# Tuning a minibinder against a TY-Chap central domain protein

The target is a TY-Chap central domain-containing protein from Okeania sp. SIO2F4, and the sequence used may be just one domain of it. The site combines exposed β-strands with a neighbouring helix.

Target sequence: MTTSTGLPIINYSVRVSPWGEDSVINTCYTVVIGAELNPDLLEFLLRANSNMQFGGFSLDTDGNILFEHSIVGSICDQNELEVSVLAVLEVADDYDDKIVERWGGKRGLDIPPQ

Starting binder, 67 residues: NPPAVRFTILVKPKNAEKVVKYLVKAVEKAYEKAESGEGLPKAMAEELEAILEELRRLREEGFSYEN

In silico complex, binder last:
Amino acid sequence: MTTSTGLPIINYSVRVSPWGEDSVINTCYTVVIGAELNPDLLEFLLRANSNMQFGGFSLDTDGNILFEHSIVGSICDQNELEVSVLAVLEVADDYDDKIVERWGGKRGLDIPPQ
Amino acid sequence: NPPAVRFTILVKPKNAEKVVKYLVKAVEKAYEKAESGEGLPKAMAEELEAILEELRRLREEGFSYEN
Repeated sequence: MTTSTGLPIINYSVRVSPWGEDSVINTCYTVVIGAELNPDLLEFLLRANSNMQFGGFSLDTDGNILFEHSIVGSICDQNELEVSVLAVLEVADDYDDKIVERWGGKRGLDIPPQ
Repeated sequence: NPPAVRFTILVKPKNAEKVVKYLVKAVEKAYEKAESGEGLPKAMAEELEAILEELRRLREEGFSYEN
């Protein structure tokens, strides 16, 4: 399934969980691409995580900074999913410029997927 | 580069309609906040709109799986 313009589409999959739970909903936001991953940045991310109500920062295999949260989908209600999604988007927005200003890179929001 | 926002949904087929329905409503709320610039940046609105289109298309097409 491809778009005629190459614009990004939601990347999702539907599959059976290996842990017996049948529903995990992960919301993941690419916060910053290409930042300098020095010890100061890594400590900043880890300390920020300790104060998060929902979700946390992580790194993908390319060194991009992600923020993500997962909930159990089979038992969630609408409000629970809404809170999870909004928390990810709002935290990512709160932090993307802060990280770029100090450690470089580009906000994920500013880089179209290819 | 991956898209800025992405959802991974690991569900049994019987739960997929509920989960996608709830996700549509959650993303609609995020889109409204981004469009108004209240709590989310307006720059996010275009991507959220694209996500909504894909989710709505999935609801129309993707729930005909049978056991």

All structures and binding outcomes here were computed, not measured.

In the starting model, the binder's strand made backbone hydrogen bonds to target Asn11 and Ser13 on one side and Val24, Asn26, Cys28 and Thr30 on the other. The binder's two helices lay alongside it. Each variant was built on the best design so far and compared with it.

## K14L, Y22H and L40E

Binder Lys14, in the first helix, had no consistent target contact. Tyr22, further along, rested on target Cys76, Asp77 and Gln78, while loop residue Leu40 lay against target Leu89 and Glu90. The predicted verdict on binding was far worse. No reliable binding mode emerged, and the loss could not be pinned on any one substitution.

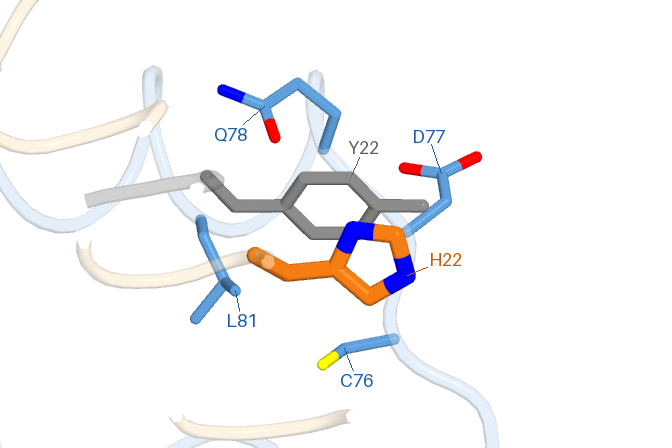
Y22H near target Cys76, Asp77 and Gln78, with the old side chain gray, the new one orange and target residues blue. Throughout, dashed lines are the polar contacts of just the one model drawn; a bond that most other predictions lack is treated as absent in the text.

## L23K

Leu23, in the binder's first helix, packed against target Leu81. Lysine was expected to weaken the complex greatly. The variant could not be placed with confidence, probably because a charged amine is costly to bury in a hydrophobic contact.

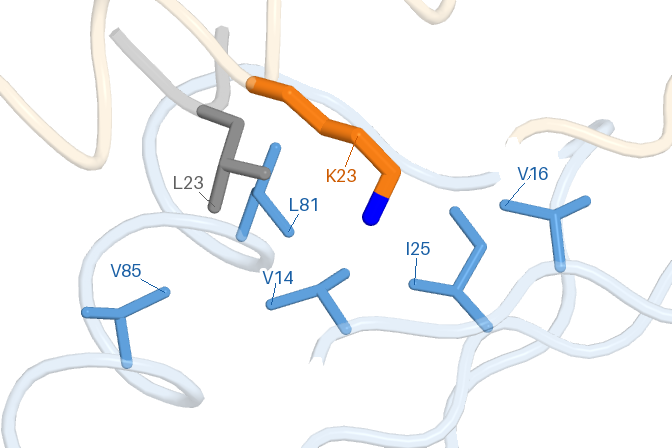
L23K with target Val14, Ile25, Leu81 and Val85.

## P2E and A30S

Pro2, in the binder's N-terminal loop, grazed target Thr30 and Asn64, and helical Ala30 grazed target Leu86 and Leu89. The pair made for a worse predicted binder. The binder shifted, Glu2 settled on target Ile9, and binder Lys29 lost target Leu86. Serine may have suited its greasy surroundings poorly, but neither substitution was tested alone.

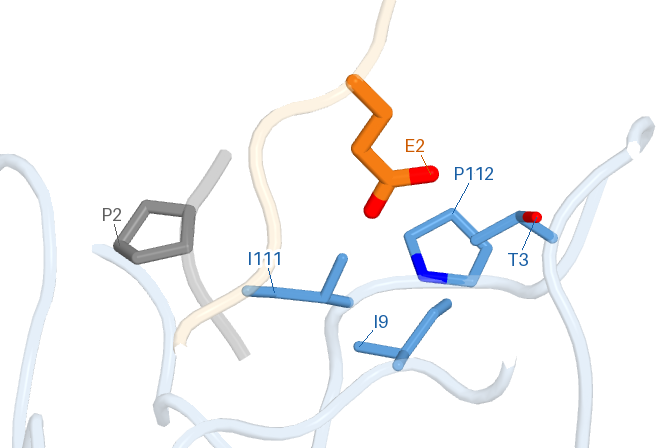
P2E near target Ile9, Ile111 and Pro112, with the old binder laid onto the new pose.

## A26H

Ala26, in the binder's first helix, sat against target Leu81, Glu82 and Val85. Histidine was predicted to be highly detrimental relative to the best design so far. No dependable pose was found. Its ring probably needed more room than the two helices left between them.

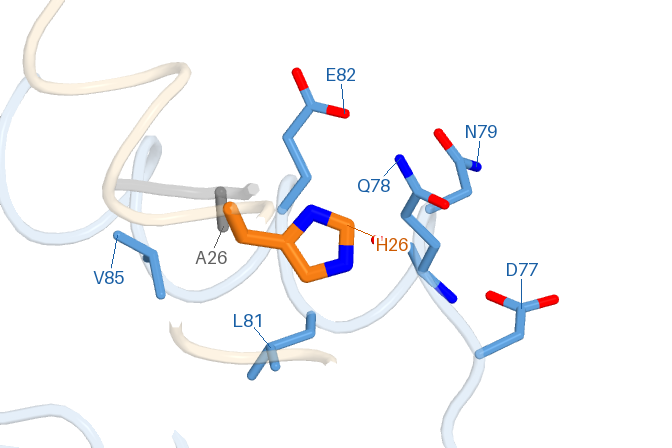
A26H facing target Leu81, Glu82 and Val85.

## G39A

Gly39, in the loop between the binder's helices, only brushed target Glu90. Predicted affinity held about steady, and the substitution was not kept. Ala39 skimmed target Glu90 and Asp93, so the added methyl apparently found little to grip.

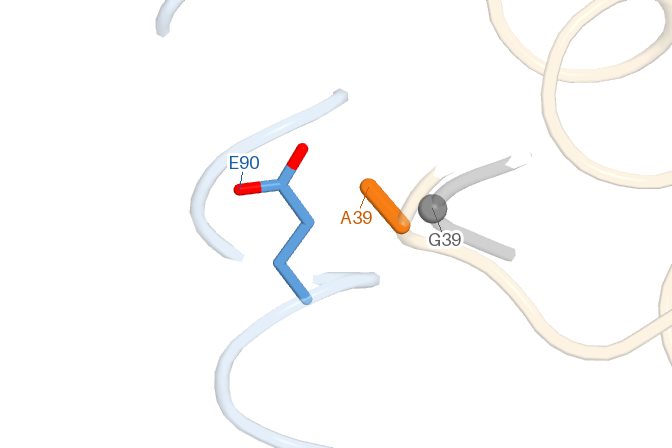
G39A beside target Glu90.

## K18E and L40E

Lys18, in the binder's first helix, hydrogen-bonded to the backbone of target Ser74, and Leu40 covered target Leu89 and Glu90. Together the substitutions were predicted to strongly disfavor complex formation. No convincing pose remained. Glu18 could not replace lysine as a hydrogen-bond donor, and Glu40 would bring negative charge toward target Glu90 and Asp93, so either might have been responsible.

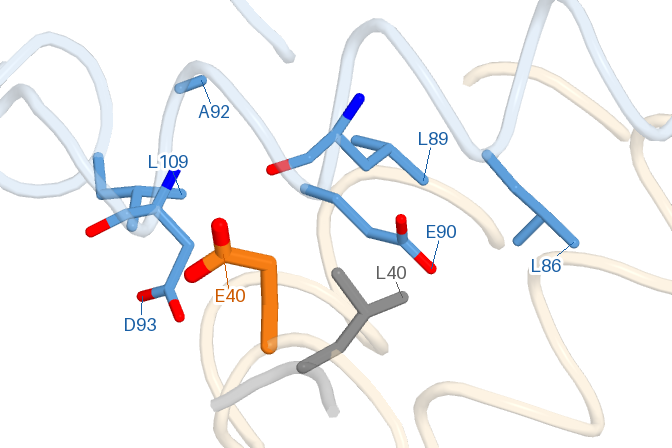
L40E near target Leu89, Glu90 and Asp93.

## K33Y

Lys33, late in the binder's first helix, leaned on target Leu86. The computed verdict was essentially no change, so lysine stayed. Tyr33 touched the same leucine, suggesting that a ring and lysine's aliphatic stem served about equally well.

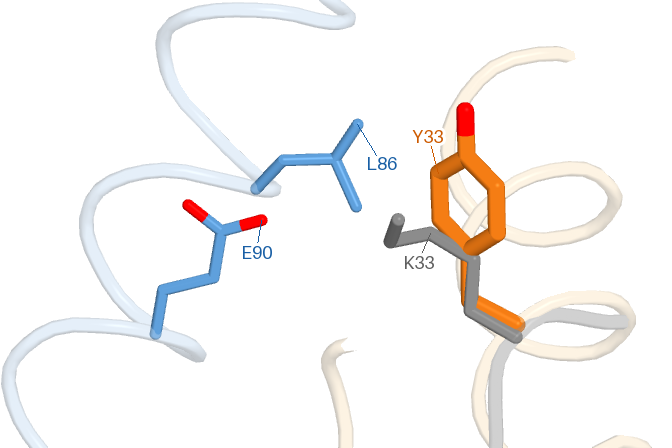
K33Y with target Leu86 and Glu90.

## L40H

This time binder Leu40, with its contacts to target Leu89 and Glu90, was changed alone. Histidine was expected to weaken the complex severely, and the model offered no trustworthy pose. Both earlier variants with glutamate here had fared similarly, which suggested that the position needed a nonpolar side chain.

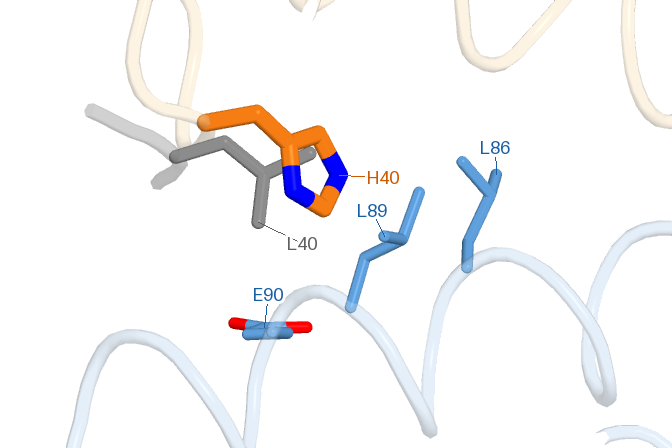
L40H with target Leu86, Leu89 and Glu90.

## L58V

Leu58, in the binder's second helix, packed on target Tyr12. Valine made for a roughly unchanged binder in the prediction and was not adopted. It still reached Tyr12, so the shorter hydrophobic group seemed sufficient.

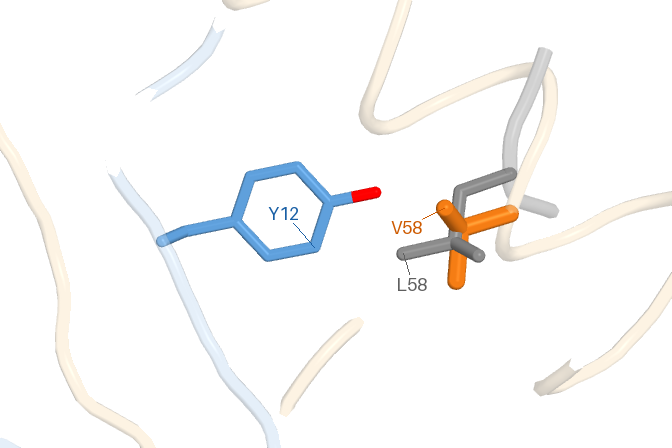
L58V beside target Tyr12.

## N1S, P3Y and V5F

In the binder's N-terminal loop, Asn1 touched target Ile33 and Ile111, and Pro3 made a backbone hydrogen bond to target Thr30. Val5, on the strand, contacted target Tyr29 and Leu89. The combination was predicted to benefit binding, and all three were carried forward.

Phe5 kept valine's partners and added target Thr27 and Val85, plausibly filling the space between the target's strand and helix more fully. Tyr3 traded the hydrogen bond for packing on target Pro113, while Ser1 made only glancing contact. The credit could not be divided among them.

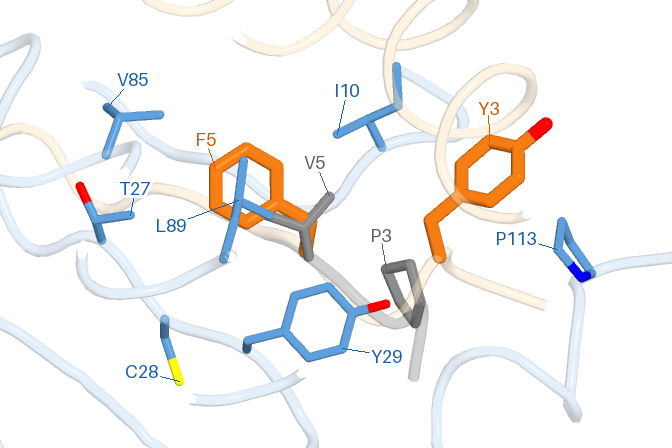
V5F and P3Y with target Thr27, Tyr29, Val85, Leu89 and Pro113.

## P2N

In the updated binder, Pro2 lightly touched target Asn11 and Ile111. Computed affinity stayed near that of the best design so far, and proline was retained. Asn2 merely brushed target Leu7, Ile9, Pro112 and Pro113, consistent with a peripheral position.

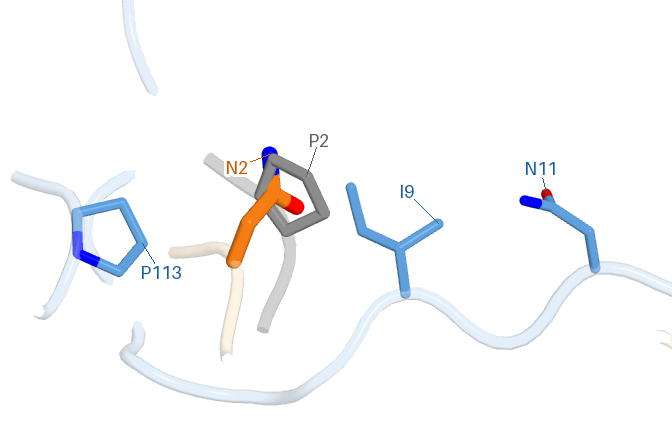
P2N near target Ile9, Asn11 and Pro113.

## L58V again

Binder Leu58 still rested on target Tyr12 in the new background. Valine again seemed likely to leave complex formation about the same, and was not kept. The Tyr12 contact survived, as it had before.

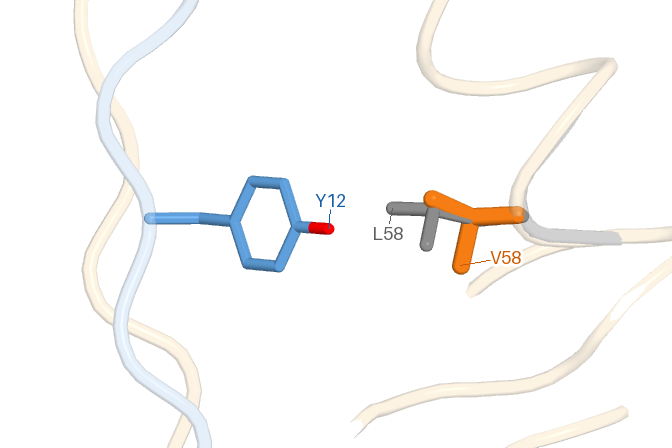
L58V and target Tyr12 in the updated design.

## L23T

Binder Leu23, which packed on target Leu81, was next replaced with a small polar residue. The predicted verdict was worse binding. Thr23 hardly reached target Ile25 and Leu81. Taken with the lysine result, this suggested that the position needed both hydrophobicity and reach.

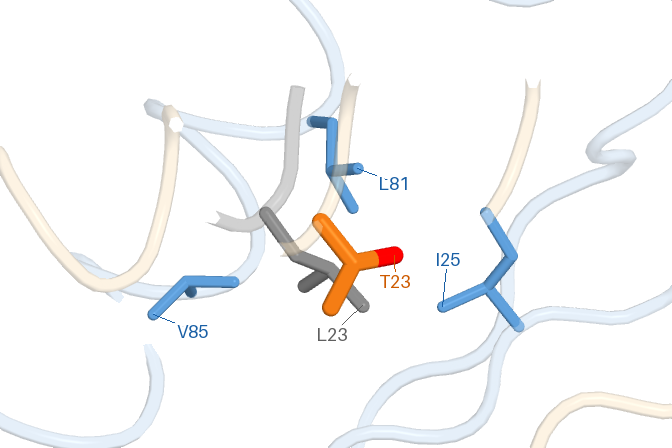
L23T with target Ile25, Leu81 and Val85.

## A16Y, P41N and M44Y

Ala16, in the binder's first helix, had no lasting target contact. Loop residue Pro41 touched target Asp93, and Met44, in the second helix, packed on target Tyr29, Leu89 and Leu109. The set was expected to weaken the complex.

Tyr16 found no partner, but Asn41 and Tyr44 both hydrogen-bonded to target Asp93, and Tyr44 also bonded to Asp96. However, the binder moved, and its Ala4 lost packing on target Tyr29 and the backbone pairing with Thr30. That may have outweighed the new bonds, though no single substitution could be blamed.

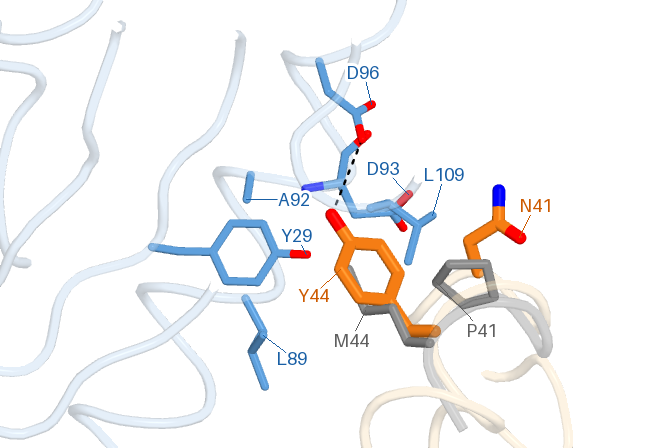
M44Y and P41N with target Tyr29, Leu89, Asp93 and Asp96.

## R6P and L23P

Arg6, on the binder's strand, paired with the backbone of target Cys28, hydrogen-bonded to Thr30 and touched Asn11. Binder Leu23 lay on target Leu81. The two prolines made for a far worse predicted binder, with no credible pose. Proline lacks a backbone NH, so it could have disrupted the strand pairing, the helix or both.

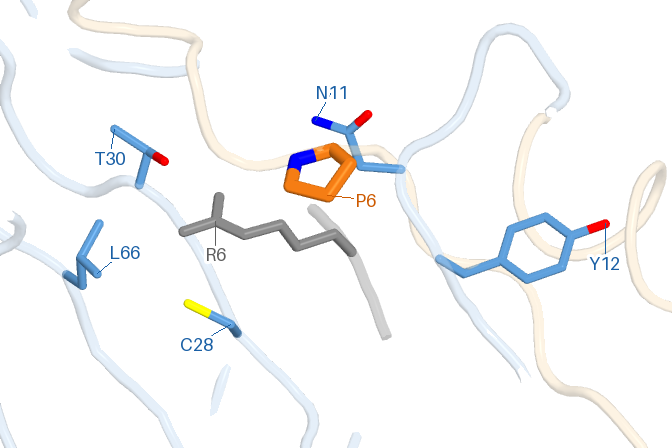
R6P near target Asn11, Cys28 and Thr30, with the variant laid onto the earlier design's pose.

## E54Q

Glu54, in the binder's second helix, packed against target Ile10. Glutamine was predicted to be beneficial and joined the best design so far. Gln54 hydrogen-bonded to the backbones of target Ile9 and Asn11 and to the Asn11 side chain, and packed along Ile10 through Tyr12. The likely reason was that an amide both donates and accepts hydrogen bonds, whereas a charged carboxylate only accepts them.

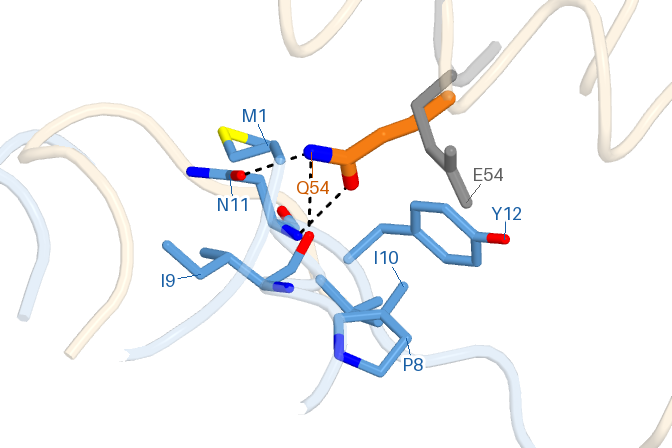
E54Q with target Ile9, Ile10, Asn11 and Tyr12.

## S64L

Ser64, in the binder's C-terminal loop, had only marginal contact with target Val14. Predicted affinity was about the same, so serine stayed. Leu64 also just skimmed Val14, apparently too far away for its bulk to help.

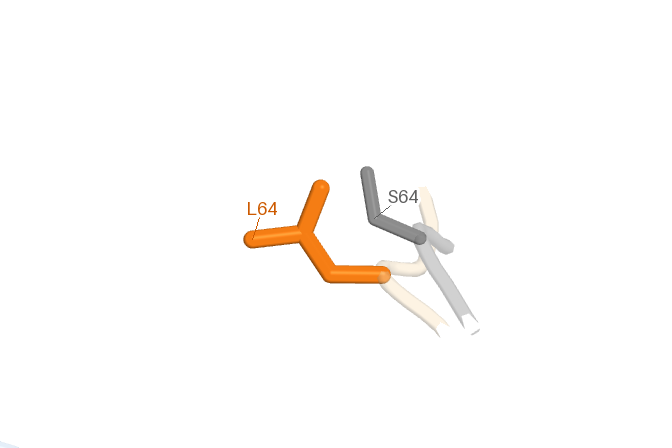
S64L, with no target residue close enough to draw.

## Y3L and Y22K

Binder Tyr3 packed on target Met1, Asn11 and Pro113. Binder Tyr22 lay on target Cys76, Asp77 and Gln78, with a backbone hydrogen bond to Gln78. The pair was predicted to favor complex formation, and both were kept.

Leu3 retained tyrosine's partners. Lys22 gave up the ring packing, kept the Gln78 bond and added hydrogen bonds to the backbones of target Gly73 and Cys76, whose carbonyls plausibly suited its amine. Binder Tyr65 and Glu66 also gained packing on target Arg15 and Ser13, respectively. Neither substitution was isolated, so they shared the credit.

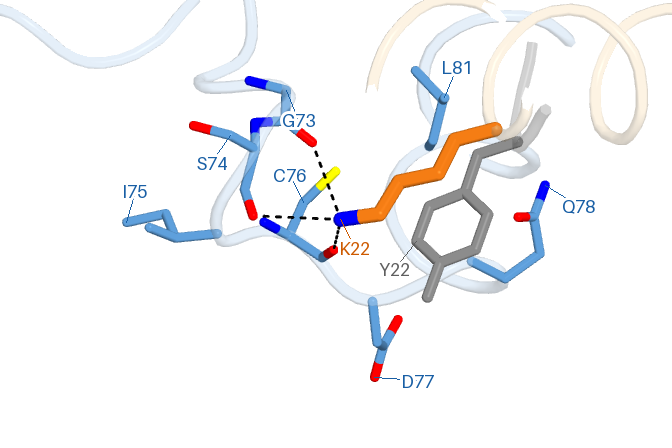
Y22K with target Gly73, Cys76 and Gln78.

## The resulting design

The best design overall carried N1S, P3L, V5F, Y22K and E54Q. It was predicted to bind far better than the start, and its interface was modelled with confidence.

Final sequence: SPLAFRFTILVKPKNAEKVVKKLVKAVEKAYEKAESGEGLPKAMAEELEAILEQLRRLREEGFSYEN

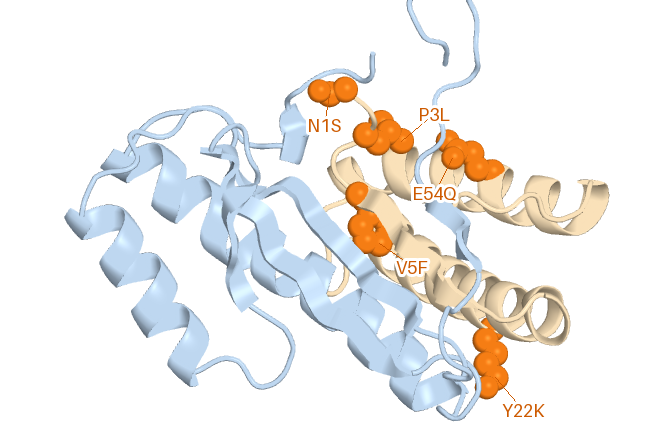
The whole final complex, with the target pale blue, the binder pale orange and side chains that differ from the start as orange spheres.

## What this target wants

The predictions favored a binder strand, roughly positions 4 to 11, paired on both sides with target backbone along Asn11 to Ser17 and Val24 to Thr30. Hydrophobic side chains supported it: binder Phe5 and Phe7 covered target Thr27, Tyr29, Val85 and Leu89 between them, although Phe5 was only tested alongside other changes.

Against the target helix, the models preferred leucine at binder positions 23 and 40 and a small residue such as alanine at 26. Polar groups were favored where they could reach target backbone, most clearly glutamine at binder position 54 and, less certainly, lysine at 22. Binder positions 2, 33, 39, 58 and 64 each tolerated a replacement without predicted gain.

The predictions argued against polar or charged residues at binder positions 23 and 40, bulk at 26 and, probably, prolines within the strand or first helix. They also cautioned against trading established strand pairing for new hydrogen bonds elsewhere.